The target is a bacterial NUDIX domain-containing protein.

Target sequence: MSEWIRRLRSQIGSELIFVNSAGGWIEDDHGRVLLQRRTRDCEVWGFPGGVMELGEAAHETAVRELREETGLEVDPISLIGIYTKYFQTLENGDQCQCVAFMFRMRIVGGALTVDNEETFELQFFDKDAMPPLYSEQHRQIALDALSGTGPYFR

Starting binder: SELSEKKEEIEKSAKALGKIMLRLEIKPSEDNLRSILSRGKNKEEAEIYAEVLEEVLFEDDDEEKVGMSREEFREIVEEILEEF

Structure prediction before any mutation:
């Protein structure tokens, strides 16, 4: 949980708020897409990314989060879409309307690294053999990225 | 031929998208169908996407898995194609 969200929650509790995030669609030289599994106990996958910090543009968040979560240095190529009407209730009852900015990314450096704190596993998958994705939002992102012509607003 | 090669590319792409939709449990909503059919630069190409997608999605006649009936799918596709 980002520092500013924690501070807000201490004042308003679990009420529904917008939570802005950004992430990336990263392909290797073989056209396989990078997915992450955040926990050992869950066999579902998602696209790497995270919550925007105050003072960041969405593409800066995506670059920072990908570096932190995957070890890869990436450049944003284009916007795949924005995803603004997906909801999550956390285990502690906190309610979020997710606002996500998803970017197509190019690898420009770094080495794939799993830190076992935010990311349990990282793997490149063939586009036609992706594993189950953990939310309707991530499933929509996958279809939009594969459909190609974006950017999409959802 | 160039035309034949383009048709084959569209068929391969549409088949792959349909299989992915089934695998990931993505419904062929109007928004999703517009996104896919828009890959076609004209009505003829959009029709090929639609025909192949229908064939793949409903191959097993399991409308519950697809998330809509074949008739609903066709109605949405017809509306989209009229806009070309």
């Amino acid at each position: 949980m980002s520092e500013w969200i924690r501070r807000l929650r201490s004042q308003i509790g679990s009420e529904l708020i917008f939570v802005n995030s950004a992430g990336g669609w990263i392909e290797d030289d073989h056209g396989r897409v990078l997915l992450q599994r955040r926990t050992r106990d869950c066999e579902v996958w998602g696209f790497p990314g995270g919550v925007m910090e105050l003072g960041e543009a969405a593409h800066e968040t995506a670059v920072r989060e990908l570096r932190e979560e995957t070890g890869l240095e990436v450049d944003p190529i284009s916007l795949i879409g924005i995803y603004t009407k997906y909801f999550q209730t956390l285990e502690n009852g906190d309610q979020c309307q997710c606002v996500a900015f998803m970017f197509r990314m190019r690898i420009v450096g770094g080495a794939l690294t799993v830190d076992n704190e935010e990311t349990f596993e990282l793997q490149f998958f063939d586009k036609d053999a992706m594993p189950p994705l953990y939310s309707e939002q991530h499933r929509q992102i996958a279809l939009d990225a594969l459909s190609g012509t974006g950017p999409y607003f959802r | 031929s160039e035309l034949s090669e383009k048709k084959e590319e569209i068929e391969k792409s549409a088949k792959a998208l349909g299989k992915i939709m089934l695998r990931l449990e993505i419904k062929p909503s109007e928004d999703n169908l517009r996104s896919i059919l828009s890959r076609g630069k004209n009505k003829e190409e959009a029709e090929i996407y639609a025909e192949v997608l229908e064939e793949v999605l409903f191959e097993d006649d399991d409308e519950e898995k697809v998330g809509m009936s074949r008739e609903e799918f066709r109605e949405i596709v017809e509306e989209i194609l009229e806009e070309f």

All structures and binding effects here are computed, not measured, and may be mistaken.

## Variant 1: N32T

Binder Asn32, in helix 2, hydrogen-bonds to target Gln140 and touches Leu143. What happens with threonine there?

Result: The variant ranks lower, with no reliable binding pose. Threonine's shorter reach may leave Gln140 without a partner.

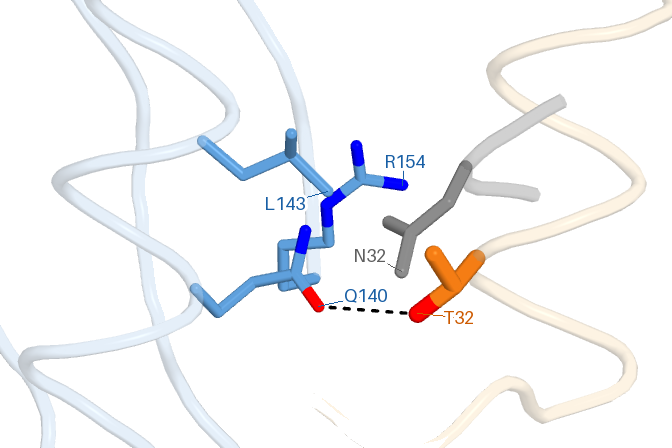
N32T near target Gln140, Leu143 and Arg154, with the old side chain gray, the new one orange and target residues blue. These views use one predicted model apiece and draw its polar contacts as dashes; only those that persist from model to model count as bonds in the text.

## Variant 2: I20V

Binder Ile20, in helix 1, rests against target Leu146. What does removing one methyl group do?

Result: Predicted affinity increases, and this becomes the reference. Valine keeps the same contact, so the gain has no obvious explanation.

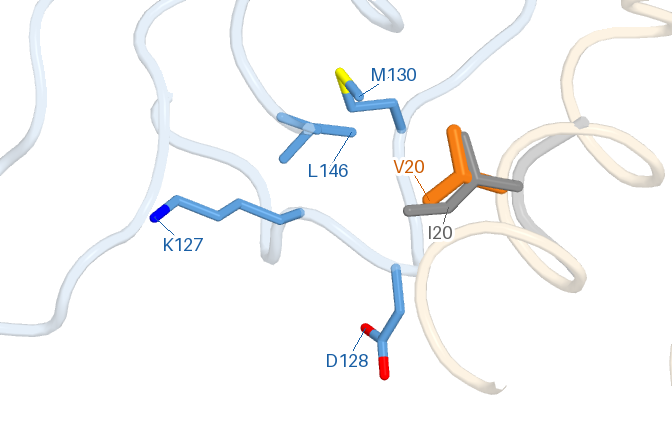
I20V with target Met130 and Leu146.

## Variant 3: L17M, E25L, S35T, R39A

Binder Leu17 touches target Leu146, while Glu25 grazes Arg139. Ser35 meets Tyr152 and hydrogen-bonds to Arg154. Arg39 bonds to the backbone of Leu146 and Ser147. How do the four changes fare together?

Result: The variant ranks far lower and cannot be placed with confidence. Alanine cannot make Arg39's side-chain bonds, but any of the changes could be responsible.

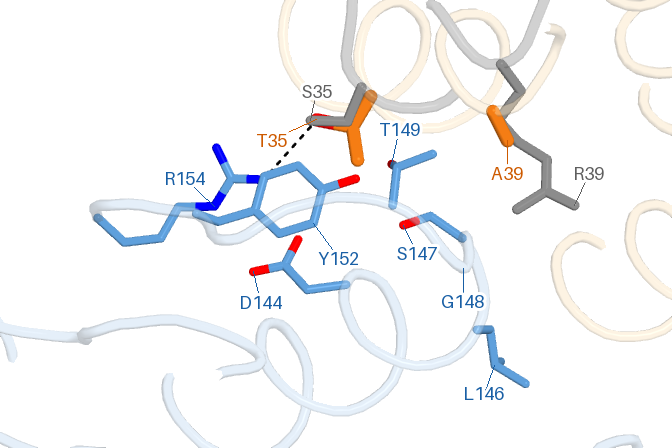
S35T and R39A with target Leu146, Ser147, Tyr152 and Arg154.

## Variant 4: M21W

Binder Met21, in helix 1, lies against target Leu143. How does tryptophan compare?

Result: Predicted affinity is much lower, and the pose is uncertain. A rigid double ring may not fit where flexible methionine does.

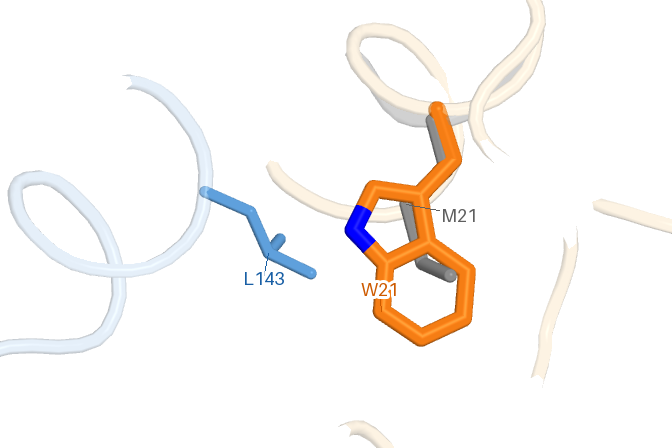
M21W beside target Leu143, laid onto the reference pose.

## Variant 5: N32M

What if binder Asn32, which contacts target Gln140 and Leu143, becomes methionine?

Result: The modelled interface deteriorates sharply, leaving no dependable pose. Methionine suits a leucine neighbor, but probably cannot replace the amide's hydrogen bond to Gln140.

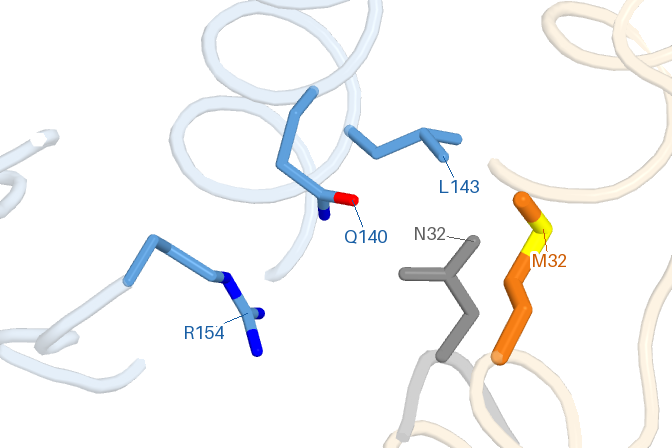
N32M with target Gln140, Leu143 and Arg154.

## Variant 6: I26T

Binder Ile26, in the loop after helix 1, leans on target Arg139 and Leu143. What follows from a smaller, polar side chain?

Result: The change is predicted to be very harmful, and no clear pose emerges. Threonine likely offers too little nonpolar surface to cover these residues.

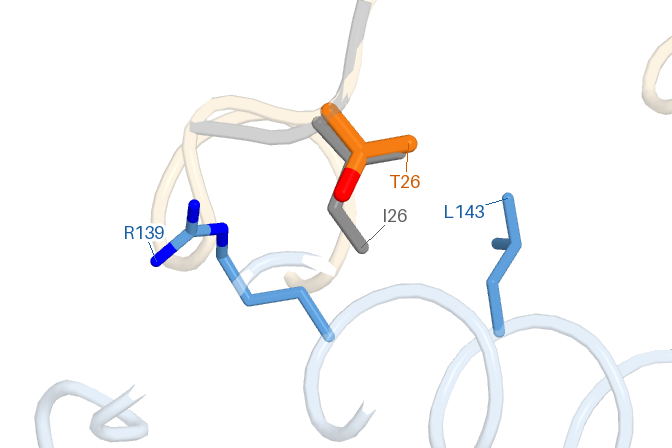
I26T with target Arg139 and Leu143.

## Variant 7: N32R

Arginine is long, charged and able to donate hydrogen bonds. How does it compare with binder Asn32 against target Gln140 and Leu143?

Result: Predicted affinity decreases, although Arg32 keeps both contacts and adds a salt bridge to target Glu136. The contacts do not explain this, though holding a long, flexible side chain in place may carry a cost.

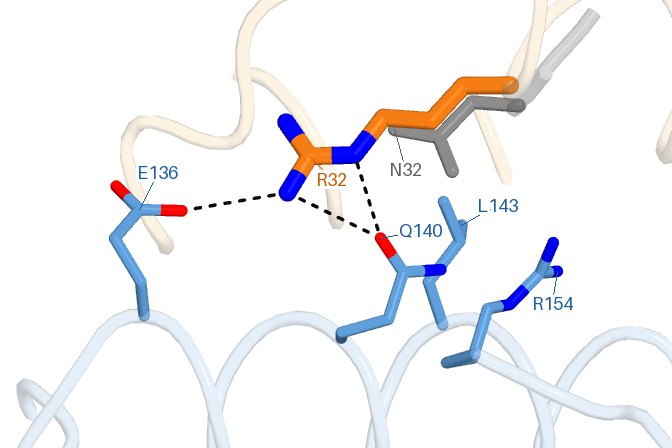
N32R with target Glu136, Gln140 and Leu143.

## Variant 8: I36Y

Binder Ile36, in helix 2, only brushes target Leu143 and Ser147. What does tyrosine do here?

Result: The modelled interface improves greatly, making this the reference. Tyr36 hydrogen-bonds to target Gln140 and Asp144 and lies against Leu143, Asp144, Ser147 and Tyr152. Its ring probably fills unused space while its hydroxyl reaches polar partners.

The pose also shifts. Binder Leu17 moves from target Leu146 to Leu143, Lys19 meets Asp128, and Asn32 leaves Leu143. Binder Arg39 gains Tyr152 but loses its bond to the Ser147 backbone.

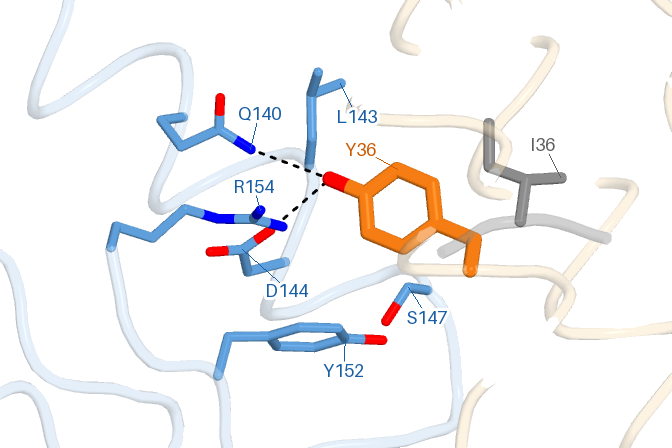
I36Y with target Gln140, Leu143, Asp144, Ser147 and Tyr152.

## Variant 9: L24F

Binder Leu24, in helix 1, nestles against target Met130 and Leu133. What is the effect of an aromatic ring here?

Result: The variant ranks much lower. Phe24 keeps both contacts and adds target Arg139, but binder Met21 loses Leu143 and binder Arg23 loses Asp128. The larger ring may nudge helix 1 out of place.

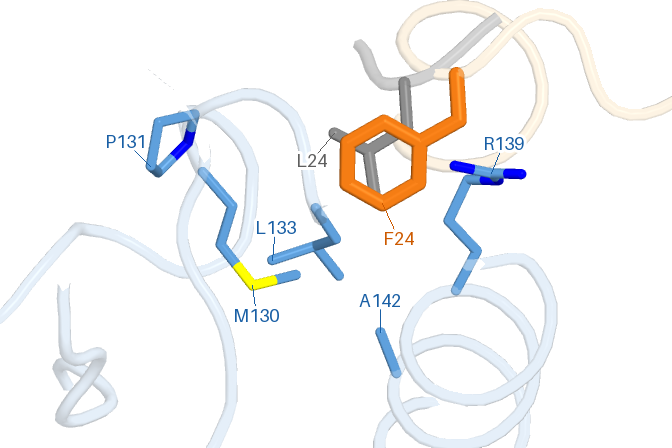
L24F with target Met130, Leu133 and Arg139.

## Variant 10: R23F

Binder Arg23, in helix 1, touches target Asp128 and Ala129 and hydrogen-bonds to the Met130 backbone. How does phenylalanine fare?

Result: Predicted affinity decreases steeply, with no trustworthy pose. The ring has no hydrogen-bond donor or positive charge, and so probably suits this acidic loop poorly.

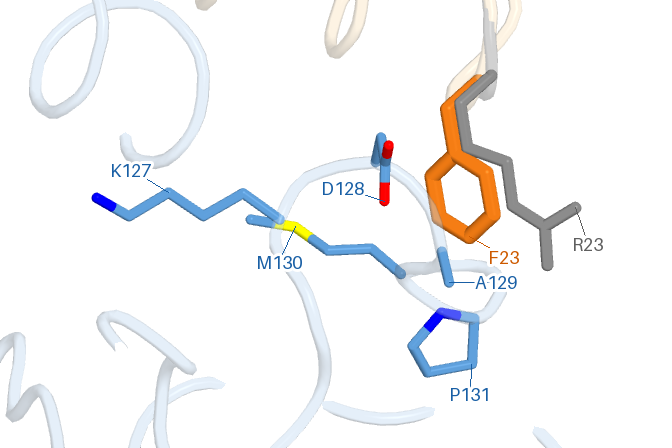
R23F near target Asp128, Ala129 and Met130, laid onto the reference pose.

## Variant 11: S13D, I26M, S35A, R39K

Binder Ser13 skims target Leu146, Ser147 and Gly148, and Ile26 contacts Arg139 and Leu143. Ser35 touches Tyr152 and bonds to Arg154, while Arg39 lies on Tyr152 and Phe153. What is the combined effect?

Result: Predicted affinity is higher, and all four changes enter the reference. Asp13 meets target Gly148, Met26 keeps both of its position's contacts, and Ala35 retains Tyr152. Lys39 runs along Gly150, Pro151 and Tyr152, bonding to the Pro151 backbone.

Elsewhere, binder Asn32 now bonds to target Arg154, perhaps compensating for the lost serine hydroxyl. Binder Leu24 gains Arg139, and Tyr49 loses its nonpolar contact with Ser147. No single change can be credited.

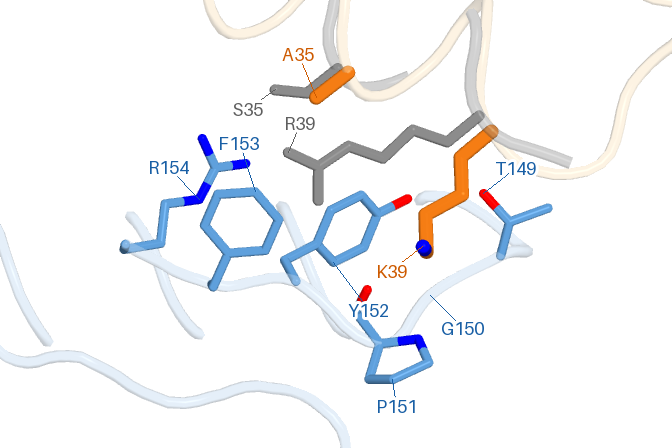
R39K and S35A with target Gly150, Pro151, Tyr152 and Arg154.

## Variant 12: D13T

Binder Asp13, in helix 1, touches target Gly148. Does its charge matter?

Result: The change is predicted to be harmless but no real gain, so Asp13 stays. Thr13 touches target Ser147 instead, and binder Met26 picks up Gln140. The charge appears dispensable.

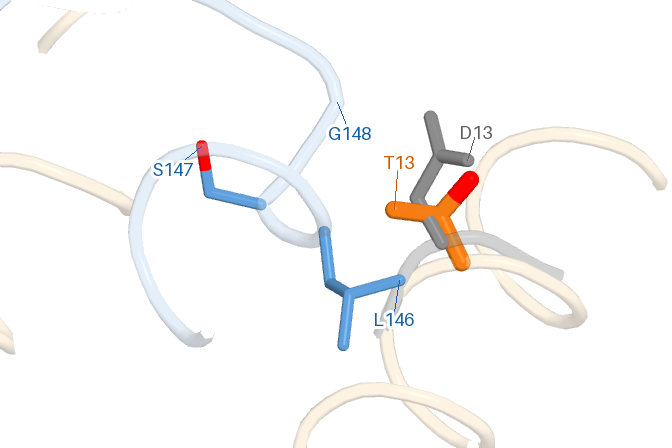
D13T with target Ser147 and Gly148.

## Variant 13: Y36H

Binder Tyr36 bonds to target Gln140 and Asp144 and covers Leu143, Ser147 and Tyr152. How does another polar ring compare?

Result: Histidine ranks far lower, and the binder's placement becomes doubtful. The shorter side chain probably cannot both fill the space and reach the polar partners.

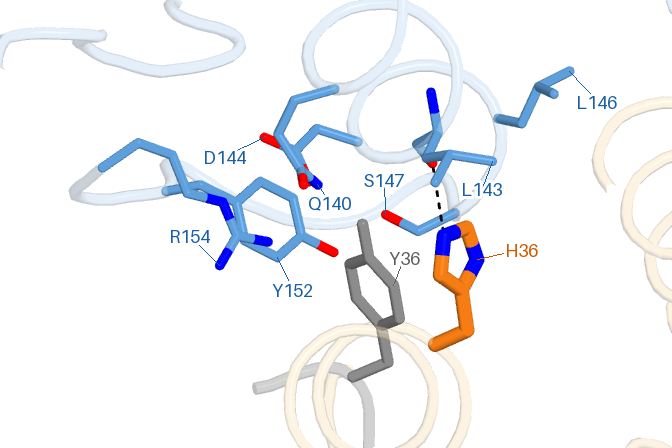
Y36H with target Gln140, Leu143, Asp144, Ser147 and Tyr152.

## Variant 14: L22K, R23Y, L24A, Y49F

Binder Leu22 has no lasting target contact. Arg23 touches target Ala129 and bonds to the Met130 backbone, while Leu24 meets Leu133 and Arg139. Tyr49, in helix 3, bonds to the Ser147 backbone. What do these changes do together?

Result: The modelled interface deteriorates severely, with no credible pose. Losing the arginine, leucine's bulk at 24 or the hydroxyl at 49 could each contribute, but their effects cannot be separated.

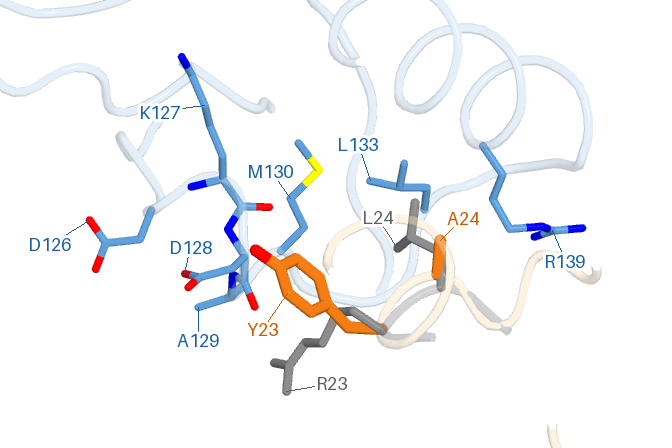
R23Y and L24A near target Ala129, Met130, Leu133 and Arg139, laid onto the reference pose.

## Variant 15: A35V, Y36M, K39R, Y49H

Binder Ala35 touches target Tyr152, Tyr36 bonds to Gln140 and Asp144, and Lys39 and Tyr49 bond to the backbone of Pro151 and Ser147, respectively. Where does this combination rank?

Result: It ranks far lower, and its pose is unresolved. Losing Tyr36's ring and hydroxyl is a plausible cause, though the other changes may share the blame.

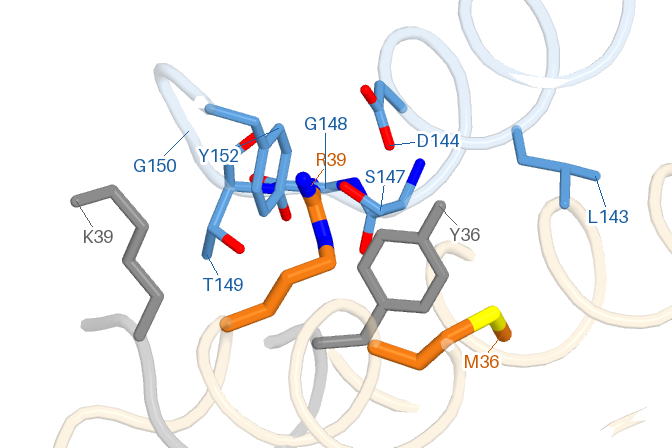
Y36M and K39R near target Leu143, Asp144, Gly150 and Tyr152, laid onto the reference pose.

## Variant 16: N32S

Binder Asn32 now hydrogen-bonds to both target Gln140 and Arg154. What happens with serine?

Result: Predicted affinity is lower. Ser32 makes no steady target contact, presumably being too short. Binder Ala35 loses target Tyr152, and Tyr36 lies less closely against Asp144. New contacts, including a salt bridge from binder Lys19 to target Asp128, do not make up the difference.

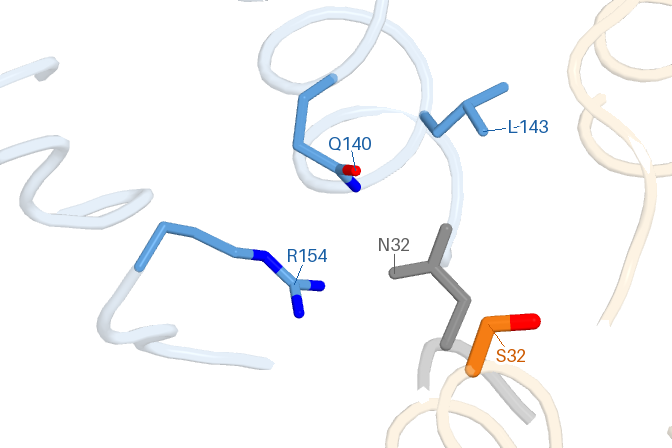
N32S with target Gln140, Leu143 and Arg154.

## Variant 17: Y49E

Binder Tyr49 hydrogen-bonds to the backbone of target Ser147. How does glutamate serve here?

Result: The change is predicted to be strongly harmful, and no convincing pose is found. Glutamate is shorter and, when charged, cannot donate a hydrogen bond, so it probably loses this link.

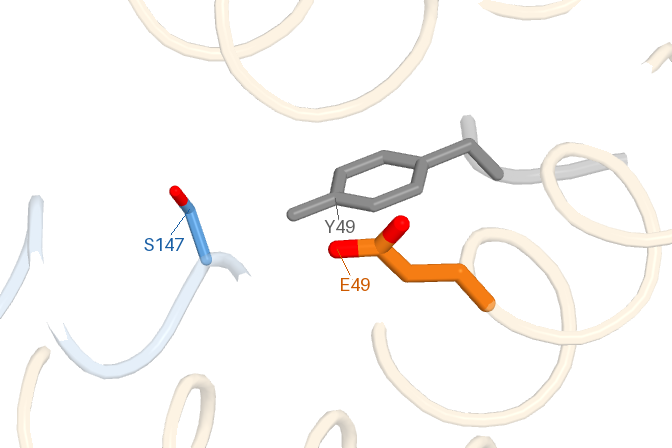
Y49E beside target Ser147.

## What the predictions favor

The best design is variant 11, carrying S13D, I20V, I26M, S35A, I36Y and R39K. It ranks far above the starting binder, and its interface is modelled with confidence.

Final binder: SELSEKKEEIEKDAKALGKVMLRLEMKPSEDNLRAYLSKGKNKEEAEIYAEVLEEVLFEDDDEEKVGMSREEFREIVEEILEEF

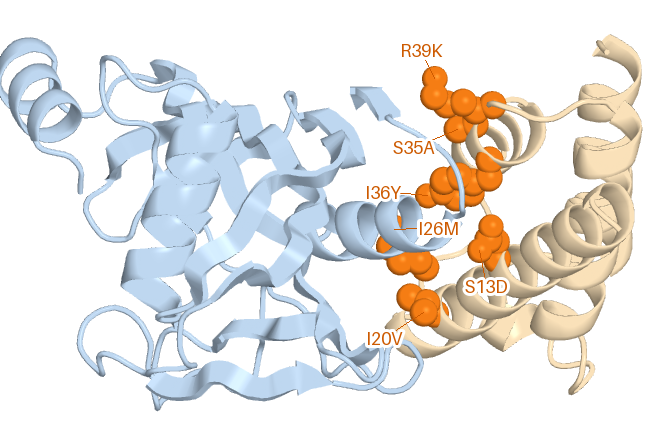
The final complex, with the target pale blue, the binder pale orange and side chains that differ from the start as orange spheres.

The predictions favor tyrosine at binder position 36, covering target Leu143 and Tyr152 while bonding to Gln140 and Asp144. Around it they favor nonaromatic, hydrophobic side chains: Val20 against target Leu146, Met21 against Leu143, Leu24 against Leu133, and methionine or isoleucine at 26 against Arg139 and Leu143.

Polar contacts appear to depend on reach and geometry. Binder Asn32, bridging target Gln140 and Arg154, outranks every replacement tried. Binder Arg23 and Tyr49 bond to the target backbone, as does Lys39, though its own contribution and that of Ala35 are not isolated. Position 13 accepts aspartate or threonine.

The models argue against bulky rings at binder positions 21 and 24, phenylalanine at 23, threonine at 26, histidine at 36 and glutamate at 49. They also warn against judging by one added contact, since Arg32 and Phe24 each gain a target partner yet lower predicted affinity.